Scientist: The starting design is an 88-residue minibinder: GFEEVLSQFSDEDLAKLEDMFDVYREDEGYPEDYSLEDHVNAVESGDVTAEEIREYAKTLSPERKKQFNEYVILFMDLQLRLRQEAAQ
Its target is beta-phosphoglucomutase from Chloroflexota: MKYNALIFDMDGTLVHNMPIHNQAWQDTLAEAGVRIDKDEFNRATTGKKTHEILRLMLGPQLSDSDIAYWGERKEALYRERFACCREPLPGLLHLLEQAHSLGLPMAVASAAPPENISFILDELDLRRHFETVIGAHNVQNGKPDPEIFLKAAQTLGVEPAQCLVFEDALTGIEAARRAGMDAVMICTTIEAHEVAGQAHVLQAVPDFTHIDLPALLGQG

A model of the two together, with the target as the first chain:
């Protein structure tokens, strides 16, 4: 098989939650006295860790206690608003079962804090599919830095070139490229034309029902 | 070959692919004999860049941009199937 591991982003990739995250950020930043265009914010911050976003938006000198306060404020708002709407993207469960039956190790690589990971993966009973979950606490640098994907590959014991990444955001697609990994774009956050012409992006699809996993793995 | 891979698409998807490509070809000033296969090759080689595709999309009305994104999904699927055939 051309690919020997699958690596998934969580937010916007496993679940369609980025509109809720983005509104929670807008409301939290407004409370802190900052207003920024949603699209500009999204392009600048997607894939980054919460503390990176807060220092970018509120100042590089932001104290650890202010980061903790505003970070939890935003994440609590997100969880409150998304709780009723938690469901995997169409076709995800079938694709995870196919990967399992093919013996493919799988990982989650997410900038999300542990509470948000549990909020999605545990509540949807998804964690059992993944050999490892690399979260915000496991890396120093957020996307587009390749660290999170390289750490996932290392933990799975699979070479980067044999990993296939599933992502919804430009910063994640770029992180995959820098990691030497091919990617599939899940078009929940940005549109397909945003990644057209990028050689490491195999497909752009609205959800997992458009993915023939055996065919992608090529030659199993 | 190219025609063999195209035959794998439904009539509806072929129409979306060809109709939007015809609009794109005209909008970008390509000759009438510039084919979809020529364009696939140009994107694969990097002669048509990701930035050029994004810049074109910015010129489109919302309705046309929706059509363009459906086309891009199919175009990338076409690229994938062509690469898979070549690997056999």
How does it sit?

Colleague: The binder's fourth and fifth helices lie against the target's Glu191 to Ala204 stretch, with the fifth reaching Ala215 and Leu216. Residues numbered above 88 here are the target's. All structures and outcomes are computed, and none has been checked experimentally.

Scientist: What's the predicted effect on binding of glutamine 79 to arginine?

Colleague: Positive. The glutamine makes no lasting contact, whereas arginine hydrogen-bonds to the target's Val201 backbone. Binder Arg54 also gains a salt bridge with Glu194, and Arg83 bonds to the Ala199 backbone. This candidate becomes the template, the basis for further changes.

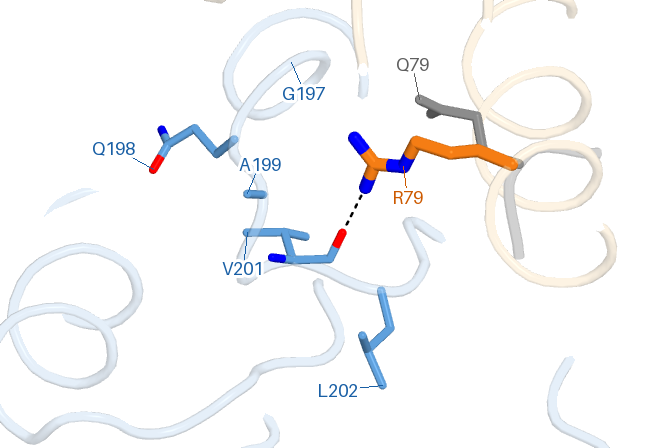
Glutamine 79 to arginine near target Gly197 to Leu202, with the old side chain gray, the new orange and target residues blue. These views use one predicted model apiece and draw its polar contacts as dashes; only those that persist from model to model count as bonds in the text.

Scientist: Is the modelled complex favoured or disfavoured by asparagine 69 to threonine?

Colleague: Strongly disfavoured. Asparagine hydrogen-bonds to target Glu191 and His193 and to the backbone of Ala192 and His193. Threonine keeps only the Glu191 bond, probably because a hydroxyl can't replace an amide's reach and bonding groups.

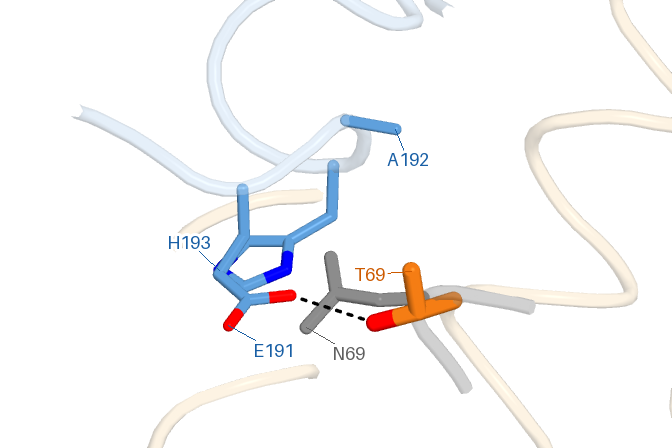
Asparagine 69 to threonine beside target Glu191, Ala192 and His193.

Scientist: With methionine 76 to alanine, is predicted binding increased, decreased or unchanged?

Colleague: Greatly decreased. Methionine nestles among target Val195, Ala196, Val201, Gln203 and Ala204. With alanine no reliable pose emerges, presumably because that largely nonpolar patch goes unfilled.

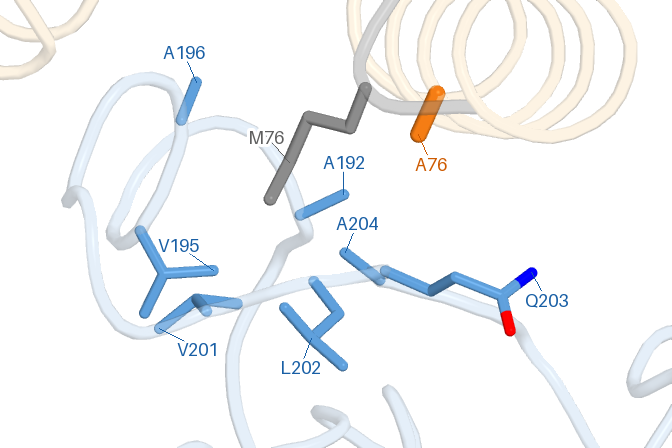
Methionine 76 to alanine near target Val195, Ala196, Val201 and Ala204.

Scientist: How does a candidate combining isoleucine 53 to leucine, phenylalanine 68 to glutamine, asparagine 69 to leucine and glutamine 84 to isoleucine compare with the template?

Colleague: It's predicted to bind far more weakly, and its placement is uncertain. In the template, Ile53 touches target Ala196, Phe68 touches His193, and both amides make hydrogen bonds that hydrocarbon side chains can't. No single change can be blamed.

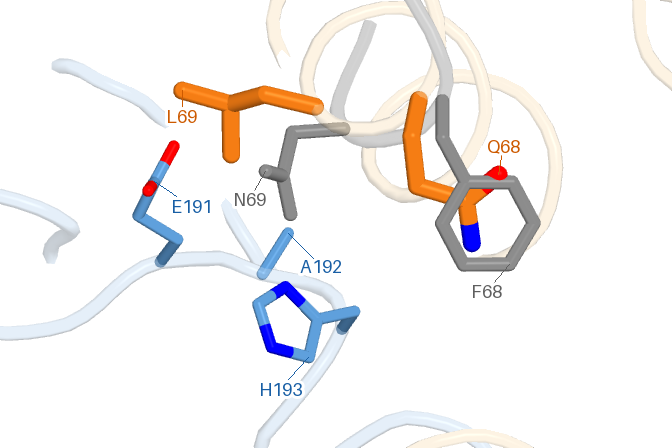
Asparagine 69 to leucine and phenylalanine 68 to glutamine, overlaid on the earlier pose beside target Glu191 to His193.

Scientist: What's the predicted effect of alanine 50 to glutamine?

Colleague: Positive. Alanine just rests against target Gly197, while glutamine's longer amide reaches the backbone of His193, Glu194, Ala196 and Gly197, where a helix runs into a loop. Binder Arg79 gains a backbone bond to Gln198, though Arg54 loses one to Glu194. This is the new template.

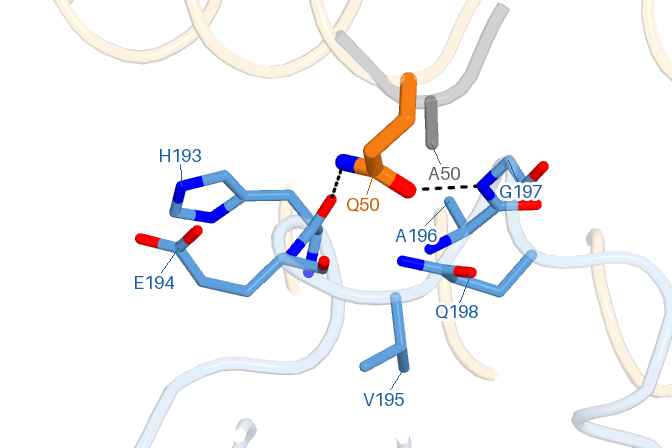
Alanine 50 to glutamine beside target His193 to Gln198.

Scientist: Is the complex favoured by isoleucine 53 to methionine?

Colleague: It's heavily disfavoured in the prediction. Isoleucine fits against target His193 and Ala196, and methionine gives no dependable pose. Both are hydrophobic, so the compact, branched shape may matter.

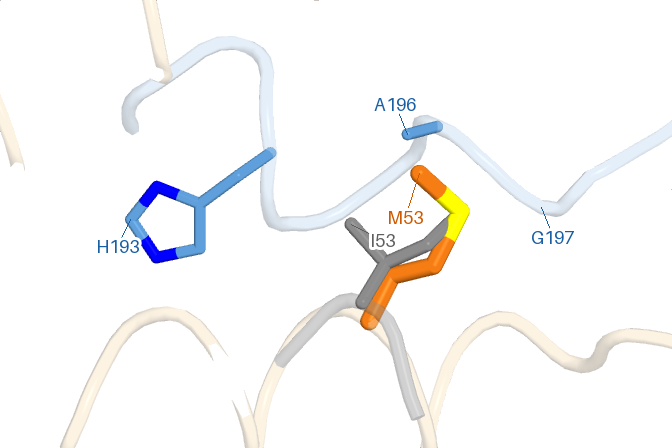
Isoleucine 53 to methionine near target His193, Ala196 and Gly197.

Scientist: How would you classify binding with asparagine 69 to methionine, arginine 79 to glycine, arginine 83 to lysine and glutamine 88 to phenylalanine?

Colleague: Sharply decreased, as modelled, with no settled pose. Gln88 has no lasting contact to lose, but the others all hydrogen-bond to target backbone. Losing the Asn69 and Arg79 bonds is a plausible cause, though not isolated here.

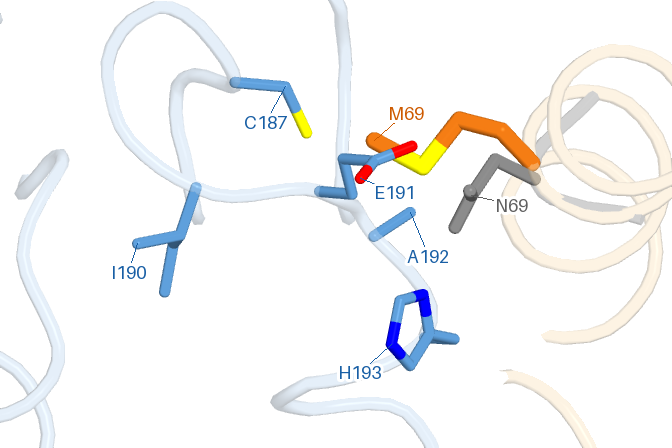
Asparagine 69 to methionine, overlaid on the earlier pose near target Ile190 to His193.

Scientist: How does arginine 79 to methionine compare with the template?

Colleague: It's expected to bind much more weakly. Arginine donates hydrogen bonds to the backbone of target Ala196, Gln198 and Val201. Methionine is long but can't donate, and loses steady contact. Binder Gln50 also shifts toward Gln198.

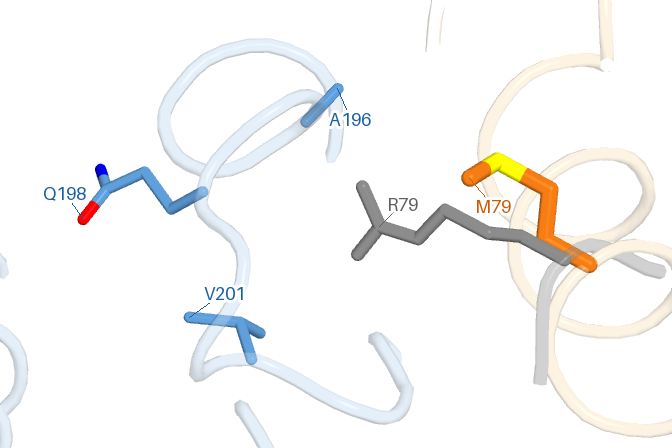
Arginine 79 to methionine near target Ala196, Gln198 and Val201.

Scientist: What's the predicted effect of aspartate 11 to glutamate, glutamate 26 to lysine, histidine 39 to glutamate and isoleucine 73 to glutamate together?

Colleague: Positive, though the contacts don't explain it. The first three positions stay clear of the target. Glu73 only grazes Ala192, Ala204 and Pro206, which isoleucine lay against, and Arg79 loses its Gln198 bond. All four changes enter the template, with none individually credited.

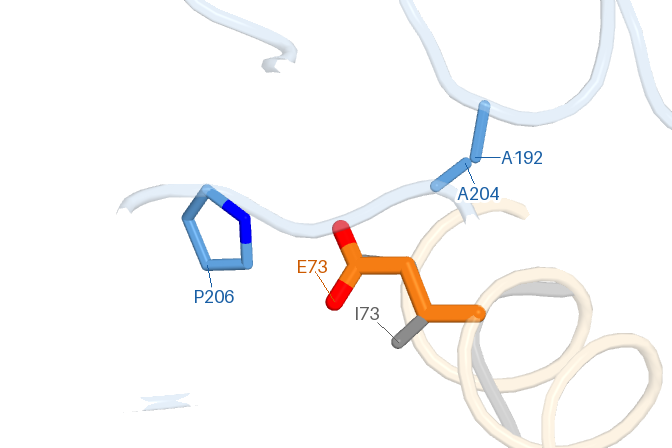
Isoleucine 73 to glutamate near target Ala192, Ala204 and Pro206.

Scientist: Does the prediction favour complex formation with glutamine 84 to leucine?

Colleague: It strongly disfavours it. Glutamine hydrogen-bonds to the backbone of target Ala215 and Leu216. Leucine can't, which probably frees this end of the helix, and no convincing pose is found.

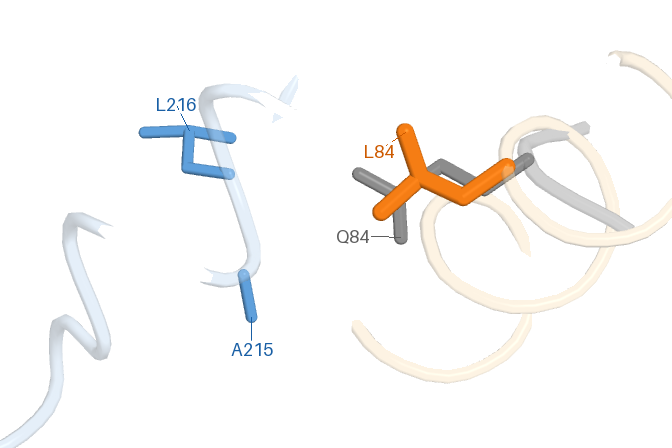
Glutamine 84 to leucine beside target Ala215 and Leu216.

Scientist: Does predicted binding rise or fall with lysine 65 to arginine, asparagine 69 to aspartate, leucine 80 to serine and arginine 83 to lysine?

Colleague: It falls. Arg65 leans more fully on target His193, and Lys83 keeps the Ala199 bond. But Asp69 brings negative charge near Glu191 and loses the bonds to it and Ala192, while Ser80 gives up most of leucine's contact with Leu202 and Gln203. Either could contribute.

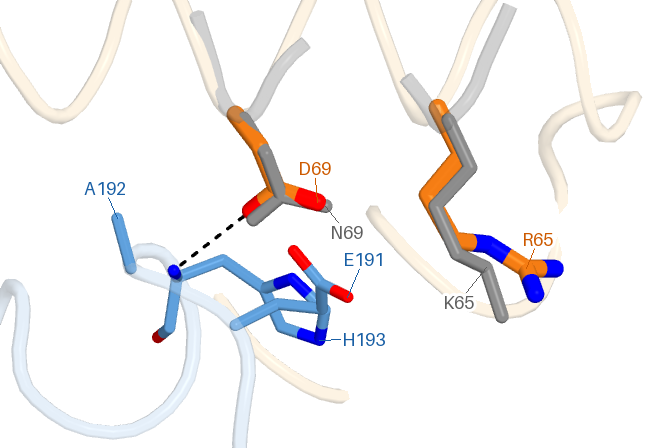
Asparagine 69 to aspartate and lysine 65 to arginine beside target Glu191 to His193.

Scientist: How does glutamine 50 to alanine compare with the template?

Colleague: It's predicted to bind more weakly. Glutamine's backbone bonds vanish, leaving only contact with target Gly197, and binder Arg54 loses its Glu194 salt bridge. This reversal supports the amide's value.

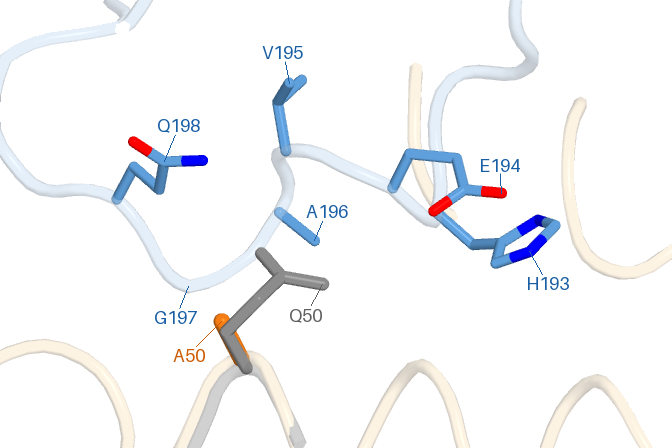
Glutamine 50 to alanine beside target His193 to Gln198.

Scientist: What's the modelled effect of arginine 79 to threonine?

Colleague: Negative. The bonds to target Ala196 and Val201 disappear, and binder Gln50 again drifts toward Gln198. Threonine can donate but seems too short. Taken with methionine, that suggests this position needs both reach and a donor.

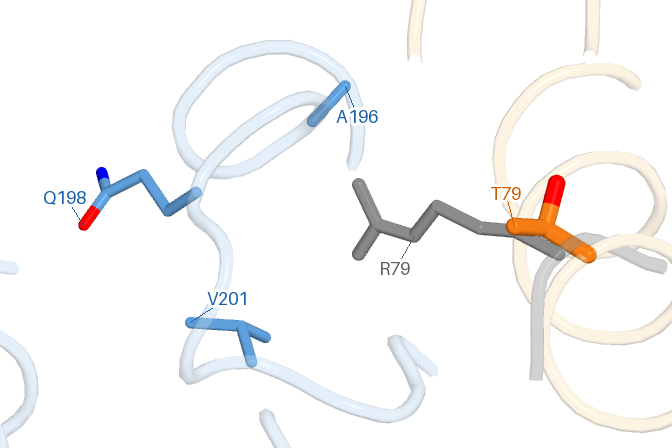
Arginine 79 to threonine near target Ala196, Gln198 and Val201.

Scientist: Is the modelled complex favoured by phenylalanine 68 to isoleucine?

Colleague: It's strongly disfavoured. Both touch target His193, but with isoleucine, binder Gln50 loses its backbone bonds to His193, Ala196 and Gly197. The flat ring may hold the interface in register.

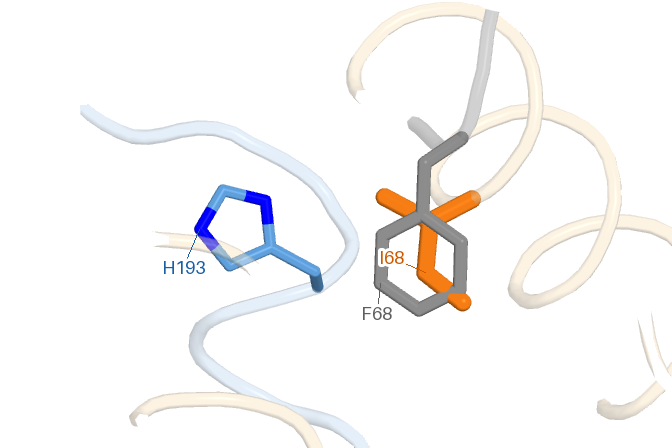
Phenylalanine 68 to isoleucine beside target His193.

Scientist: How would you classify predicted binding with glutamate 73 to glutamine?

Colleague: Essentially unchanged. Glutamine settles against target Pro206, which glutamate only brushes, and binder Asp77 gains a hydrogen bond to Gln203. The charge appears dispensable, but the template keeps glutamate.

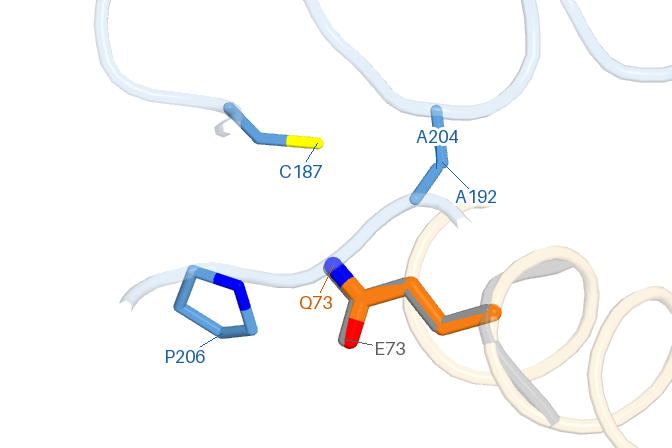
Glutamate 73 to glutamine near target Ala192, Ala204 and Pro206.

Scientist: How does a candidate with isoleucine 53 to phenylalanine, valine 72 to methionine, glutamate 73 to aspartate and arginine 79 to lysine compare?

Colleague: It's expected to bind far more weakly, without a trustworthy pose. Ile53 and Val72 both sit against target His193 and Ala196, so larger side chains may crowd them, and lysine may not reproduce arginine's backbone bonds. These effects can't be separated.

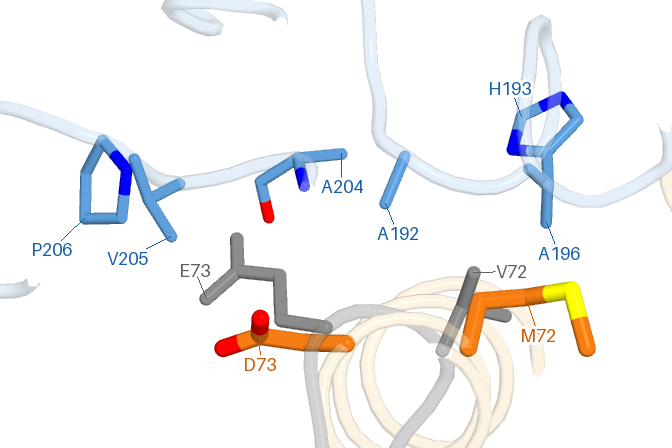
Valine 72 to methionine and glutamate 73 to aspartate near target Ala192, His193, Ala196 and Pro206.

Scientist: What's the predicted effect of valine 43 to isoleucine, phenylalanine 68 to tyrosine, asparagine 69 to serine and glutamine 84 to arginine?

Colleague: Strongly negative. Position 43 stays marginal and Tyr68 still meets target His193. However, Ser69 loses asparagine's hydrogen bonds, and Arg84 holds Ala215 but not Leu216. Serine is a suspect, given the threonine result, but isn't tested alone.

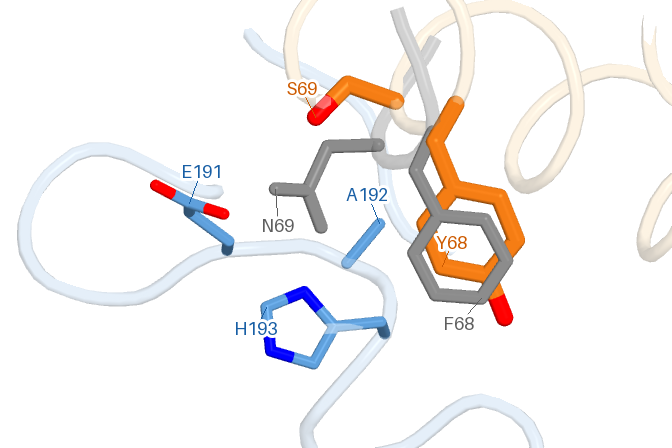
Asparagine 69 to serine and phenylalanine 68 to tyrosine beside target Glu191 to His193.

Scientist: Is the complex favoured or disfavoured by alanine 57 to threonine?

Colleague: Disfavoured, in the prediction. Both touch target His193, but with threonine, binder Ile53 loses its contact with that residue. The extra bulk may push them apart.

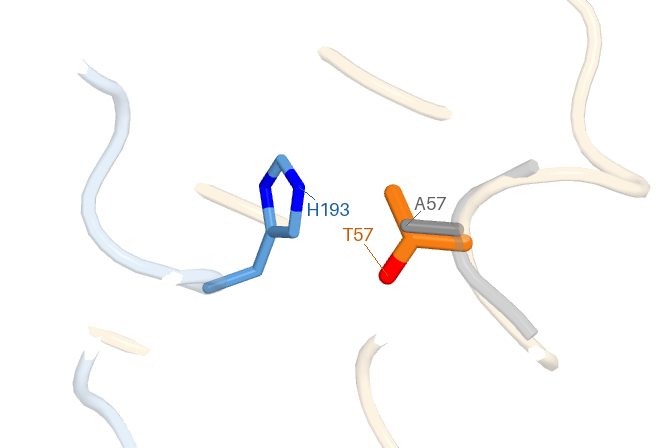
Alanine 57 to threonine beside target His193.

Scientist: Which design is best overall?

Colleague: The current template, carrying Glu11, Lys26, Glu39, Gln50, Glu73 and Arg79. It's predicted to bind far better than the start, with a confidently modelled interface: GFEEVLSQFSEEDLAKLEDMFDVYRKDEGYPEDYSLEDEVNAVESGDVTQEEIREYAKTLSPERKKQFNEYVELFMDLRLRLRQEAAQ

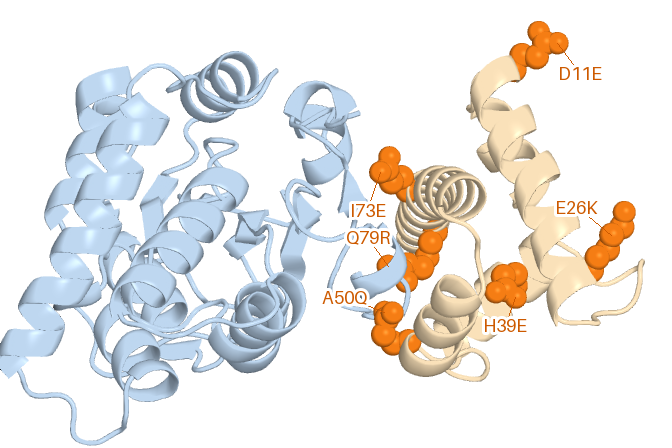
The final complex, with the target pale blue, the binder pale orange and side chains that differ from the start as orange spheres.

Scientist: So what does this target want from a binder?

Colleague: The predictions favour side chains that hydrogen-bond to its exposed backbone: amides at binder positions 50, 69 and 84, and arginine at 79. Arg83 adds a backbone bond, and Arg54 pairs with target Glu194. Around target His193 they favour a close fit from branched Ile53, small Ala57, aromatic Phe68 and Val72, with Met76 filling the nonpolar patch and Leu80 alongside. Position 73 accepts glutamate or glutamine. They discourage shortening the hydrogen-bonding side chains or making them nonpolar, shrinking Met76, reshaping the residues around His193 and, more tentatively, placing negative charge beside target Glu191.